Nanobody replacements against the Nocardia head-to-tail stopper

The starting design is a 118-residue nanobody: EVQLVESGGGLVQPGGSLTLSCAASGFTFSIFSMAWYRQAPGKKRELVAGILNFGTTGYMDSVKGRFTISRDNAKNSVYLQMNSLRAEDTAVYYCAALLISRDSKGYWGQGTLVTVSS

Its target is the Nocardia head-to-tail stopper, possibly one domain of it: MSEFPTPHTIGLHVWSGTGEDDHGNEIDVYTPPLDEAGAAHAVIGWSVPSSEMPAVAGHDRVVVDVELLVPPGFPAKARDVIDLPYGPAGQFAVVGEIRGTEGNPFGWAPGGVVNLERVDG

Backbone model:
Amino acid sequence: MSEFPTPHTIGLHVWSGTGEDDHGNEIDVYTPPLDEAGAAHAVIGWSVPSSEMPAVAGHDRVVVDVELLVPPGFPAKARDVIDLPYGPAGQFAVVGEIRGTEGNPFGWAPGGVVNLERVDG
Amino acid sequence: EVQLVESGGGLVQPGGSLTLSCAASGFTFSIFSMAWYRQAPGKKRELVAGILNFGTTGYMDSVKGRFTISRDNAKNSVYLQMNSLRAEDTAVYYCAALLISRDSKGYWGQGTLVTVSS
Repeated sequence: MSEFPTPHTIGLHVWSGTGEDDHGNEIDVYTPPLDEAGAAHAVIGWSVPSSEMPAVAGHDRVVVDVELLVPPGFPAKARDVIDLPYGPAGQFAVVGEIRGTEGNPFGWAPGGVVNLERVDG
Repeated sequence: EVQLVESGGGLVQPGGSLTLSCAASGFTFSIFSMAWYRQAPGKKRELVAGILNFGTTGYMDSVKGRFTISRDNAKNSVYLQMNSLRAEDTAVYYCAALLISRDSKGYWGQGTLVTVSS
């Protein structure tokens, strides 16, 4: 059984916990920092959900700006940030756990779906 | 009403080529992933090739390099170019429309017969 190809590249920023800015305010810390390019990872692709798509079971209270389709073993976890180069471009937070697609209609196991929400700014 | 109508099947000699077409209506084509399945007599239906709504393609191992799936969202159509056909490619080929990221069953066409024989 062949995996789907991964022709697209995104950037990954791993959430490292919280720290403080120069004024003592709590901030999230990422590796690489959000003002630098994220670590490159190959993905199957992504798309903006349509209003015609049925709700995802167990995720009906989550706002999803982008669904990212990733290969098995993809390292993103909740609170990580993804750089998308286009369609839409920007930084997006990983929301929730990666959802498996076992038993997908193609007979392949593409790994999973990562739900993404745009990060302000 | 949803319709998927396959065409382009027929009798072809080994080594020959065919192009299958599937015309879709009754749903928003651009958000669906599209696939071709096939079923030979006495065998289970198997996935041959798929094309995701964002364009990424995948193939079963036995057809890689010989078959090419494509889609034209302006024509609401998906195609399967089949080259270097072999006797084991003989089957009824079915077009399918699927939402890969959802718990939906999708839609099936009625099938078109491909026979590869001398």

Numbering is sequential along each chain, and residues belong to the binder unless labelled as the target's. In CDR1, T28 hydrogen-bonds to target E52. CDR2 rests F54 against target I44, G45, W46 and L69, CDR3 reaches target P54, E67 and F106, and framework L47 meets target W108. All structures and binding effects here are computed predictions, not laboratory measurements.

1. Problem: G50D+L52S changes CDR2, where G50 grazes target W108 and L52 rests against target F4. Does predicted binding go up, down or stay flat? Solution: Sharply down. No reliable pose emerges. Adding charge and shrinking a hydrophobic side chain may both suit this aromatic patch poorly.

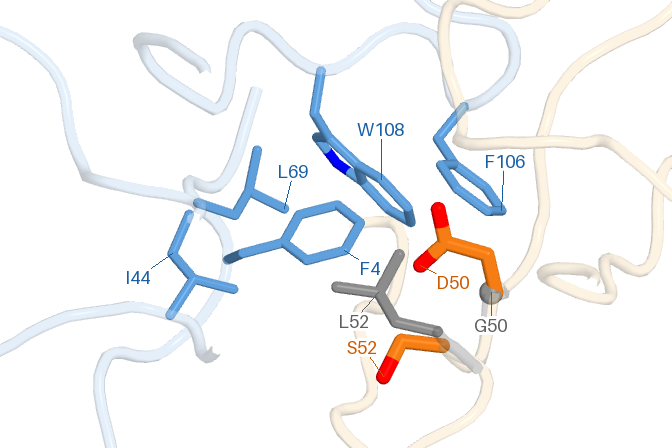
G50D+L52S is overlaid on the earlier pose near target F4 and W108, with old side chains gray, new ones orange and target residues blue. Here and below, any dashes link polar atoms that lie close in one sampled model; the description keeps to bonds found in a majority of the models.

2. Problem: S33T alters a CDR1 serine without a consistent target contact. What happens to binding? Solution: It is predicted to fall. The candidate cannot be placed confidently, and the contacts do not explain the loss.

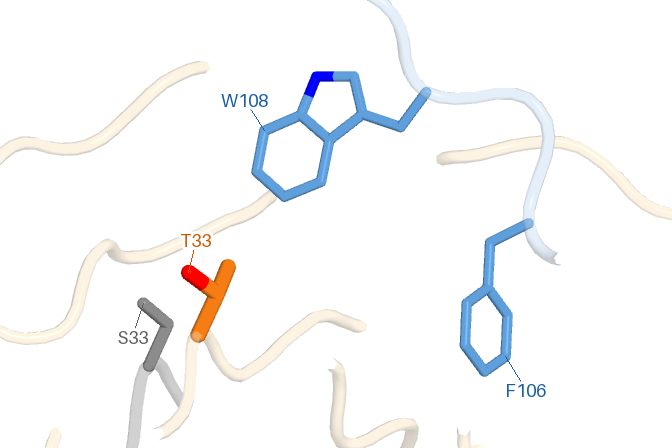
S33T is shown with target F106 and W108.

3. Problem: In CDR3, I100 brushes target N104, while R102 lies against target M53, P54 and V56 and forms a salt bridge with target E67. Does I100L+R102L make the binder stickier? Solution: No, it is modelled as less sticky. Its placement is uncertain, but leucine cannot keep the salt bridge, which may contribute.

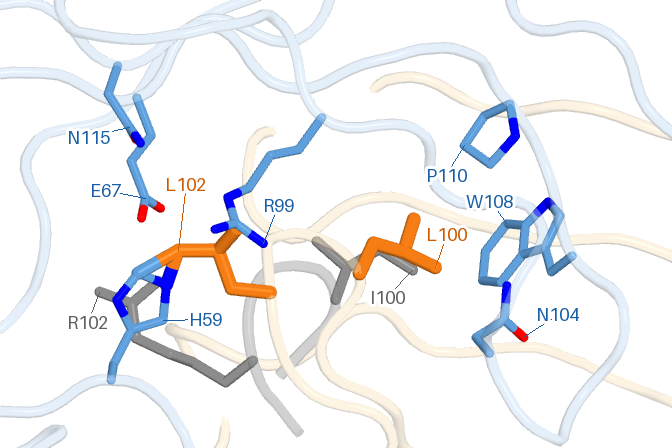
I100L+R102L appears with target E67, R99 and N104.

4. Problem: In CDR2, N53 skims target S47 and G58 has no regular partner. Does N53T+G58D bind more tightly or loosely than the working design? Solution: Much more loosely, by prediction. With no dependable pose, neither replacement can be singled out.

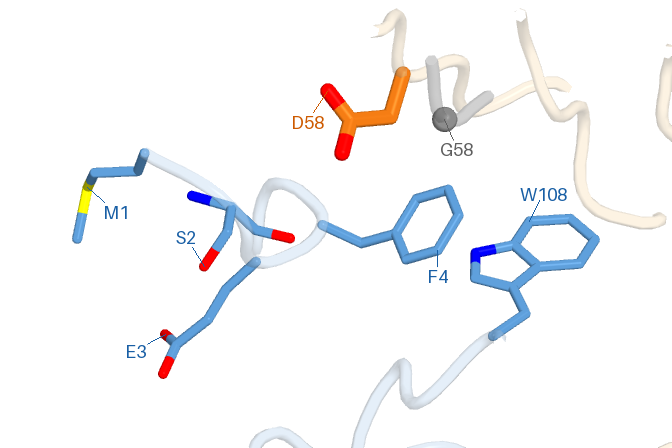
G58D is shown with target S2, E3 and W108.

5. Problem: L98 in CDR3 leans on target F106. Does L98D improve affinity? Solution: No, predicted affinity is poorer. The pose is unresolved, but a carboxylate is probably a poor substitute for leucine beside a nonpolar ring.

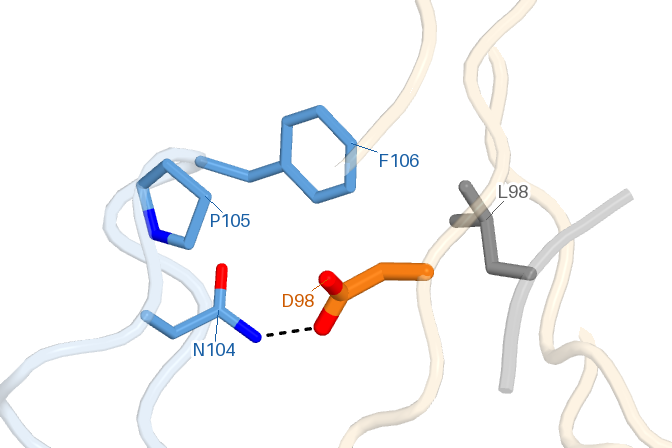
L98D appears with target N104, P105 and F106.

6. Problem: Y59 in CDR2 lacks a stable target contact, while S101 in CDR3 hydrogen-bonds to target E67 and R99. What is the verdict on Y59G+S101G? Solution: Unfavourable, with far weaker computed binding. No convincing pose results. The glycines may loosen the loops, and the serine hydroxyl is gone.

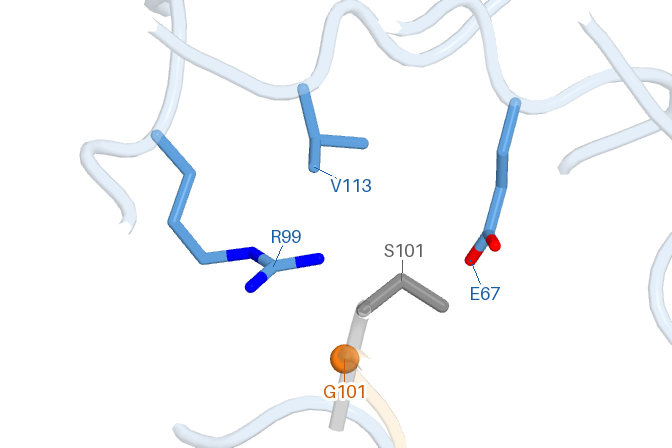
S101G is overlaid on the earlier pose with target E67, R99 and V113.

7. Problem: T56 in CDR2 touches target P5 and I44 and hydrogen-bonds to the latter's backbone. Does T56F send binding up, down or nowhere? Solution: Far down in the prediction. Placement is uncertain, but phenylalanine lacks the hydroxyl and may be too bulky here.

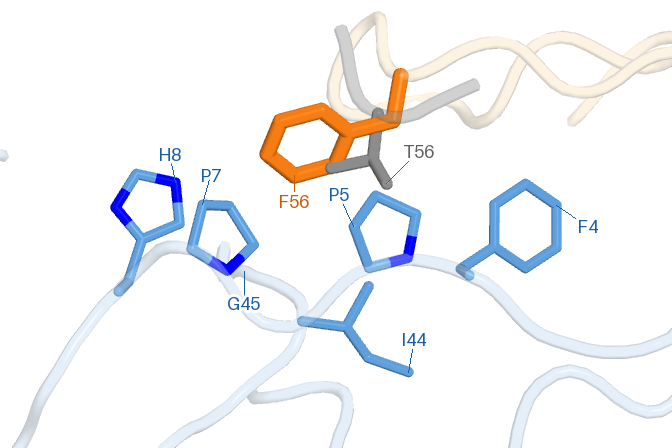
T56F is shown with target P5, P7 and I44.

8. Problem: I100A shortens the CDR3 residue that brushes target N104. What happens to binding? Solution: It is expected to drop steeply. There is no reliable pose, and so faint a contact hardly explains the loss. Isoleucine's bulk may support the loop.

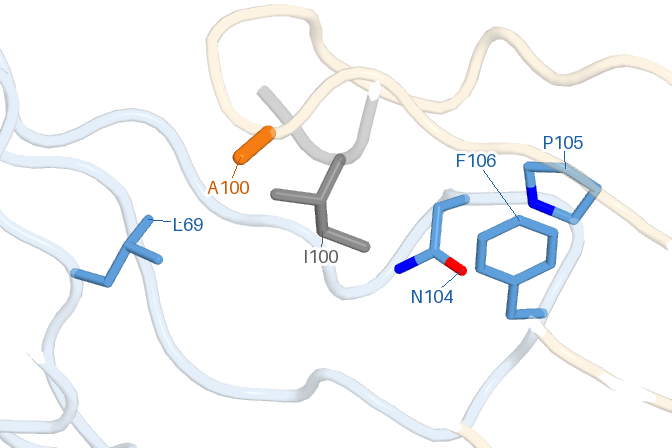
I100A appears with target L69, N104 and F106.

9. Problem: L52W enlarges the CDR2 side chain resting on target F4. Is the binder stickier? Solution: No, it is predicted to be far less sticky. The candidate finds no clear placement, perhaps because the double ring is too large.

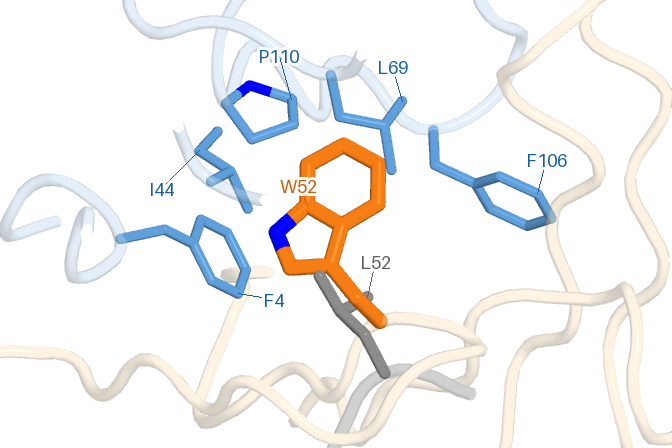
L52W is shown with target F4, I44 and L69.

10. Problem: N53 skims target S47 and L98 leans on target F106. Does N53F+L98F tighten or loosen binding? Solution: It loosens modelled binding. The pose is uncertain, and either new ring might crowd the interface.

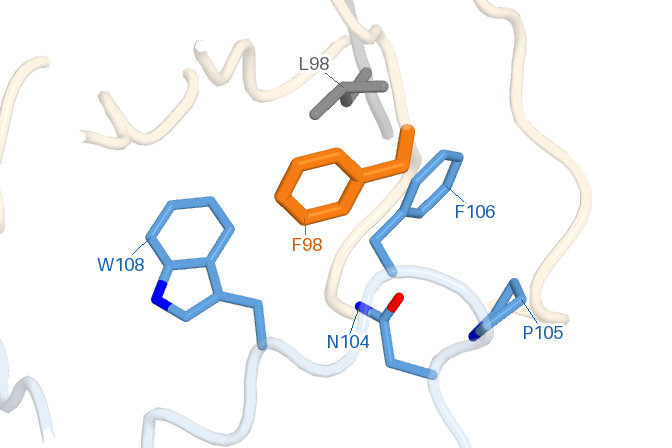
L98F appears with target P105, F106 and W108.

11. Problem: G58V adds a side chain at a CDR2 position with no regular partner. Is affinity better? Solution: No, predicted affinity is about equal, so the starting sequence remains the working design. V58 meets target S2 and W108, and the Y59 backbone hydrogen-bonds to target S2. Extra contacts evidently need not bring a gain.

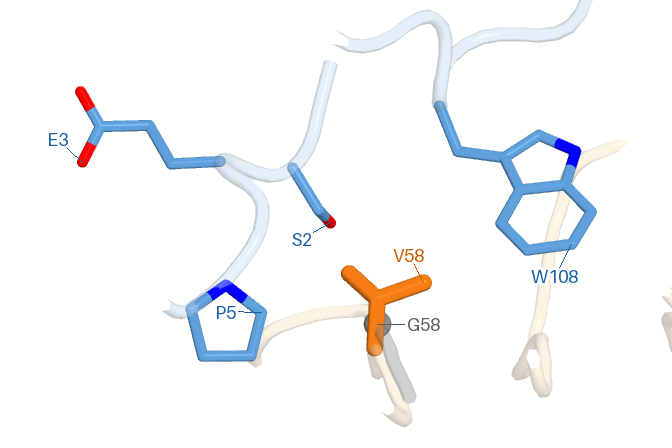
G58V is shown with target S2 and W108.

12. Problem: L52 rests on target F4, while S104 in CDR3 has no lasting target contact. What is the verdict on L52F+S104G? Solution: Favourable: predicted binding improves, and this becomes the working design. F52 reaches target F4, I44, L69, P105 and F106, while G104 grazes target N104 and P105. I100 gains target E67 and L69, although S101 and R102 lose hydrogen bonds to target R99 and P54, respectively. The phenyl ring plausibly fills a hydrophobic hollow, but the glycine may also contribute.

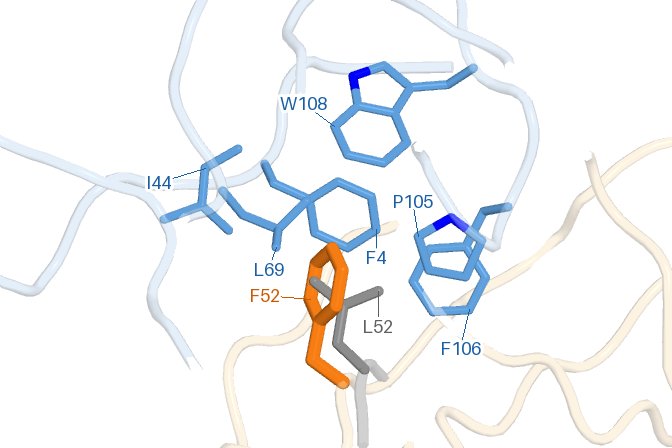
L52F appears with target F4, I44, L69, P105 and F106.

13. Problem: K105 in CDR3 lightly touches target M53 and V56. Is binding up, down or flat with K105Y? Solution: Up, by prediction, and the replacement joins the working design. Y105 lies against target P54 and V56, nonpolar residues that probably suit a ring better than a charged lysine. The pose shifts too, moving S33 and A35 from target F106 to target W108.

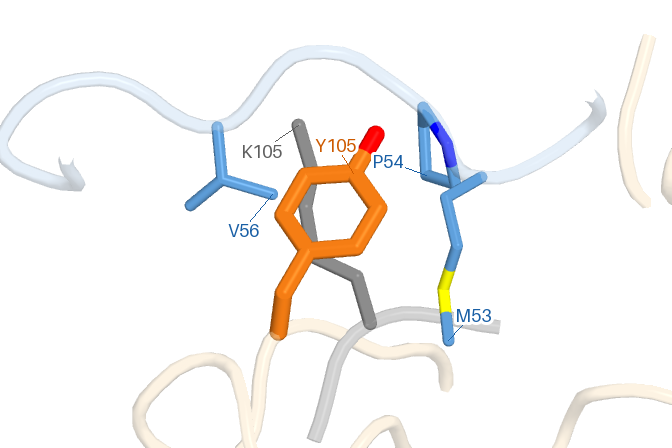
K105Y is shown with target M53, P54 and V56.

14. Problem: G106 in CDR3 just reaches target F106. What happens to binding with G106D? Solution: It is predicted to decline. D106 finds no steady partner, and the binder shifts, pulling S33 and A35 off target W108 and Y37 off target F106. Other contacts form, but charge or bulk here may disturb the fit.

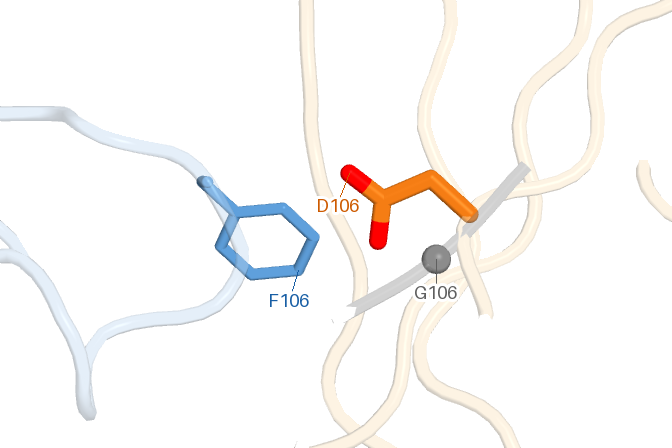
G106D appears with target F106.

15. Problem: F52 now contacts target F4, I44, L69, W108 and P110, and L98 contacts target F106 and W108. Does F52Y+L98D make the binder stickier? Solution: No, far less sticky in the model. Y52 keeps only target F4, I44 and L69, while D98 meets target N104 and F106. Both lose target W108, suggesting that this patch tolerates added polarity poorly.

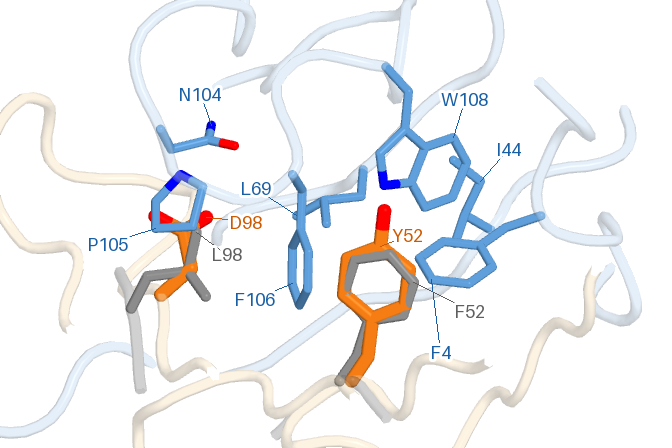
F52Y+L98D is shown with target F4, L69, F106 and W108.

16. Problem: G58 now grazes target M1, F4 and P5, and G106 brushes target F106. Does G58L+G106M bind more tightly or loosely than the working design? Solution: Far more loosely, as computed. L58 meets target M1, F4 and W108, and M106 meets target P105, but T56 loses its packing against target I44 and L99 loses target P54. The added bulk may displace more useful contacts.

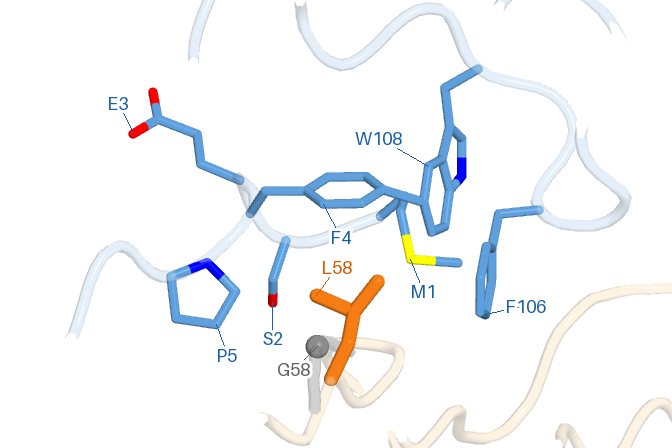
G58L appears with target M1, F4 and W108.

17. Problem: G50 skims target F4 and W108, while R102 touches target V56 and H59 and pairs with target E67. Does G50M+R102H improve affinity? Solution: No, expected affinity is much poorer. M50 presses against target F4 and W108, while S33 and A35 lose the latter. H102 touches target M53 and V56 and hydrogen-bonds to the target P54 backbone, but the salt bridge disappears. Crowding and lost charge pairing could both matter.

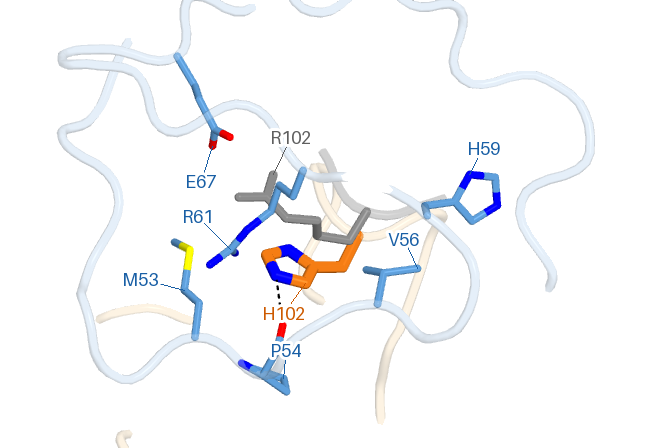
R102H is shown with target M53, P54, V56 and E67.

18. Problem: I100 now nestles among target L69, T101, W108 and P110, and R102 pairs with target E67. What is the verdict on I100L+R102L in this working design? Solution: Unfavourable, with weaker predicted binding. L100 retains only target P110, L102 meets only target M53, and S101 loses target V113. Altered branching and the missing salt bridge are both plausible causes.

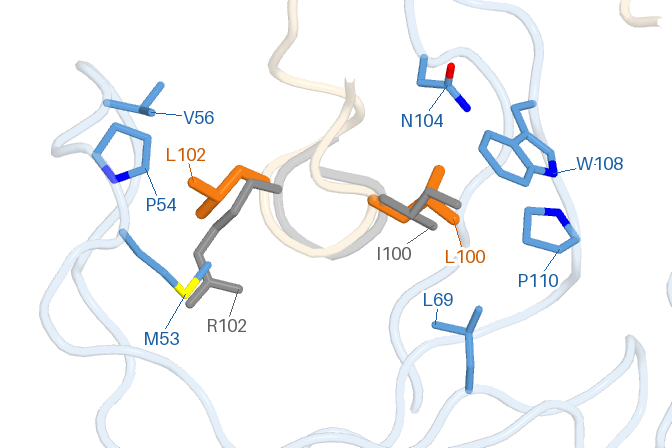
I100L+R102L appears with target M53, L69, W108 and P110.

The best design carries L52F+S104G+K105Y and is predicted to bind far better than the start, with a confidently modelled interface: EVQLVESGGGLVQPGGSLTLSCAASGFTFSIFSMAWYRQAPGKKRELVAGIFNFGTTGYMDSVKGRFTISRDNAKNSVYLQMNSLRAEDTAVYYCAALLISRDGYGYWGQGTLVTVSS

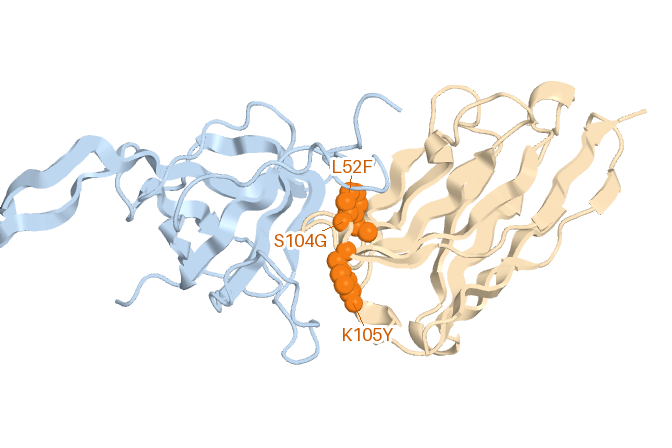
The final complex shows the target in pale blue and the binder in pale orange, with the changed side chains of L52F+S104G+K105Y as orange spheres.

The predictions favour a binder that covers target F4, I44, L69, F106 and W108 with well-fitted hydrophobic side chains: phenylalanine at 52 and 54, leucine at 98 and isoleucine at 100, backed by framework Y37 and L47. F52 helps in combination with G104, and tyrosine at 105 suits target P54 and V56. The favoured design also keeps its polar anchors, T56 to the target I44 backbone, and S101 and R102 to target E67.

The predictions discourage oversized rings at 52 or 56, threonine at 33, alanine at 100 and aspartate at 98 or 106. Glycine at 50 and arginine at 102 look worth keeping, though that evidence comes only from paired replacements. Above all, they favour new contacts that leave the hydrophobic core and the salt bridge in place.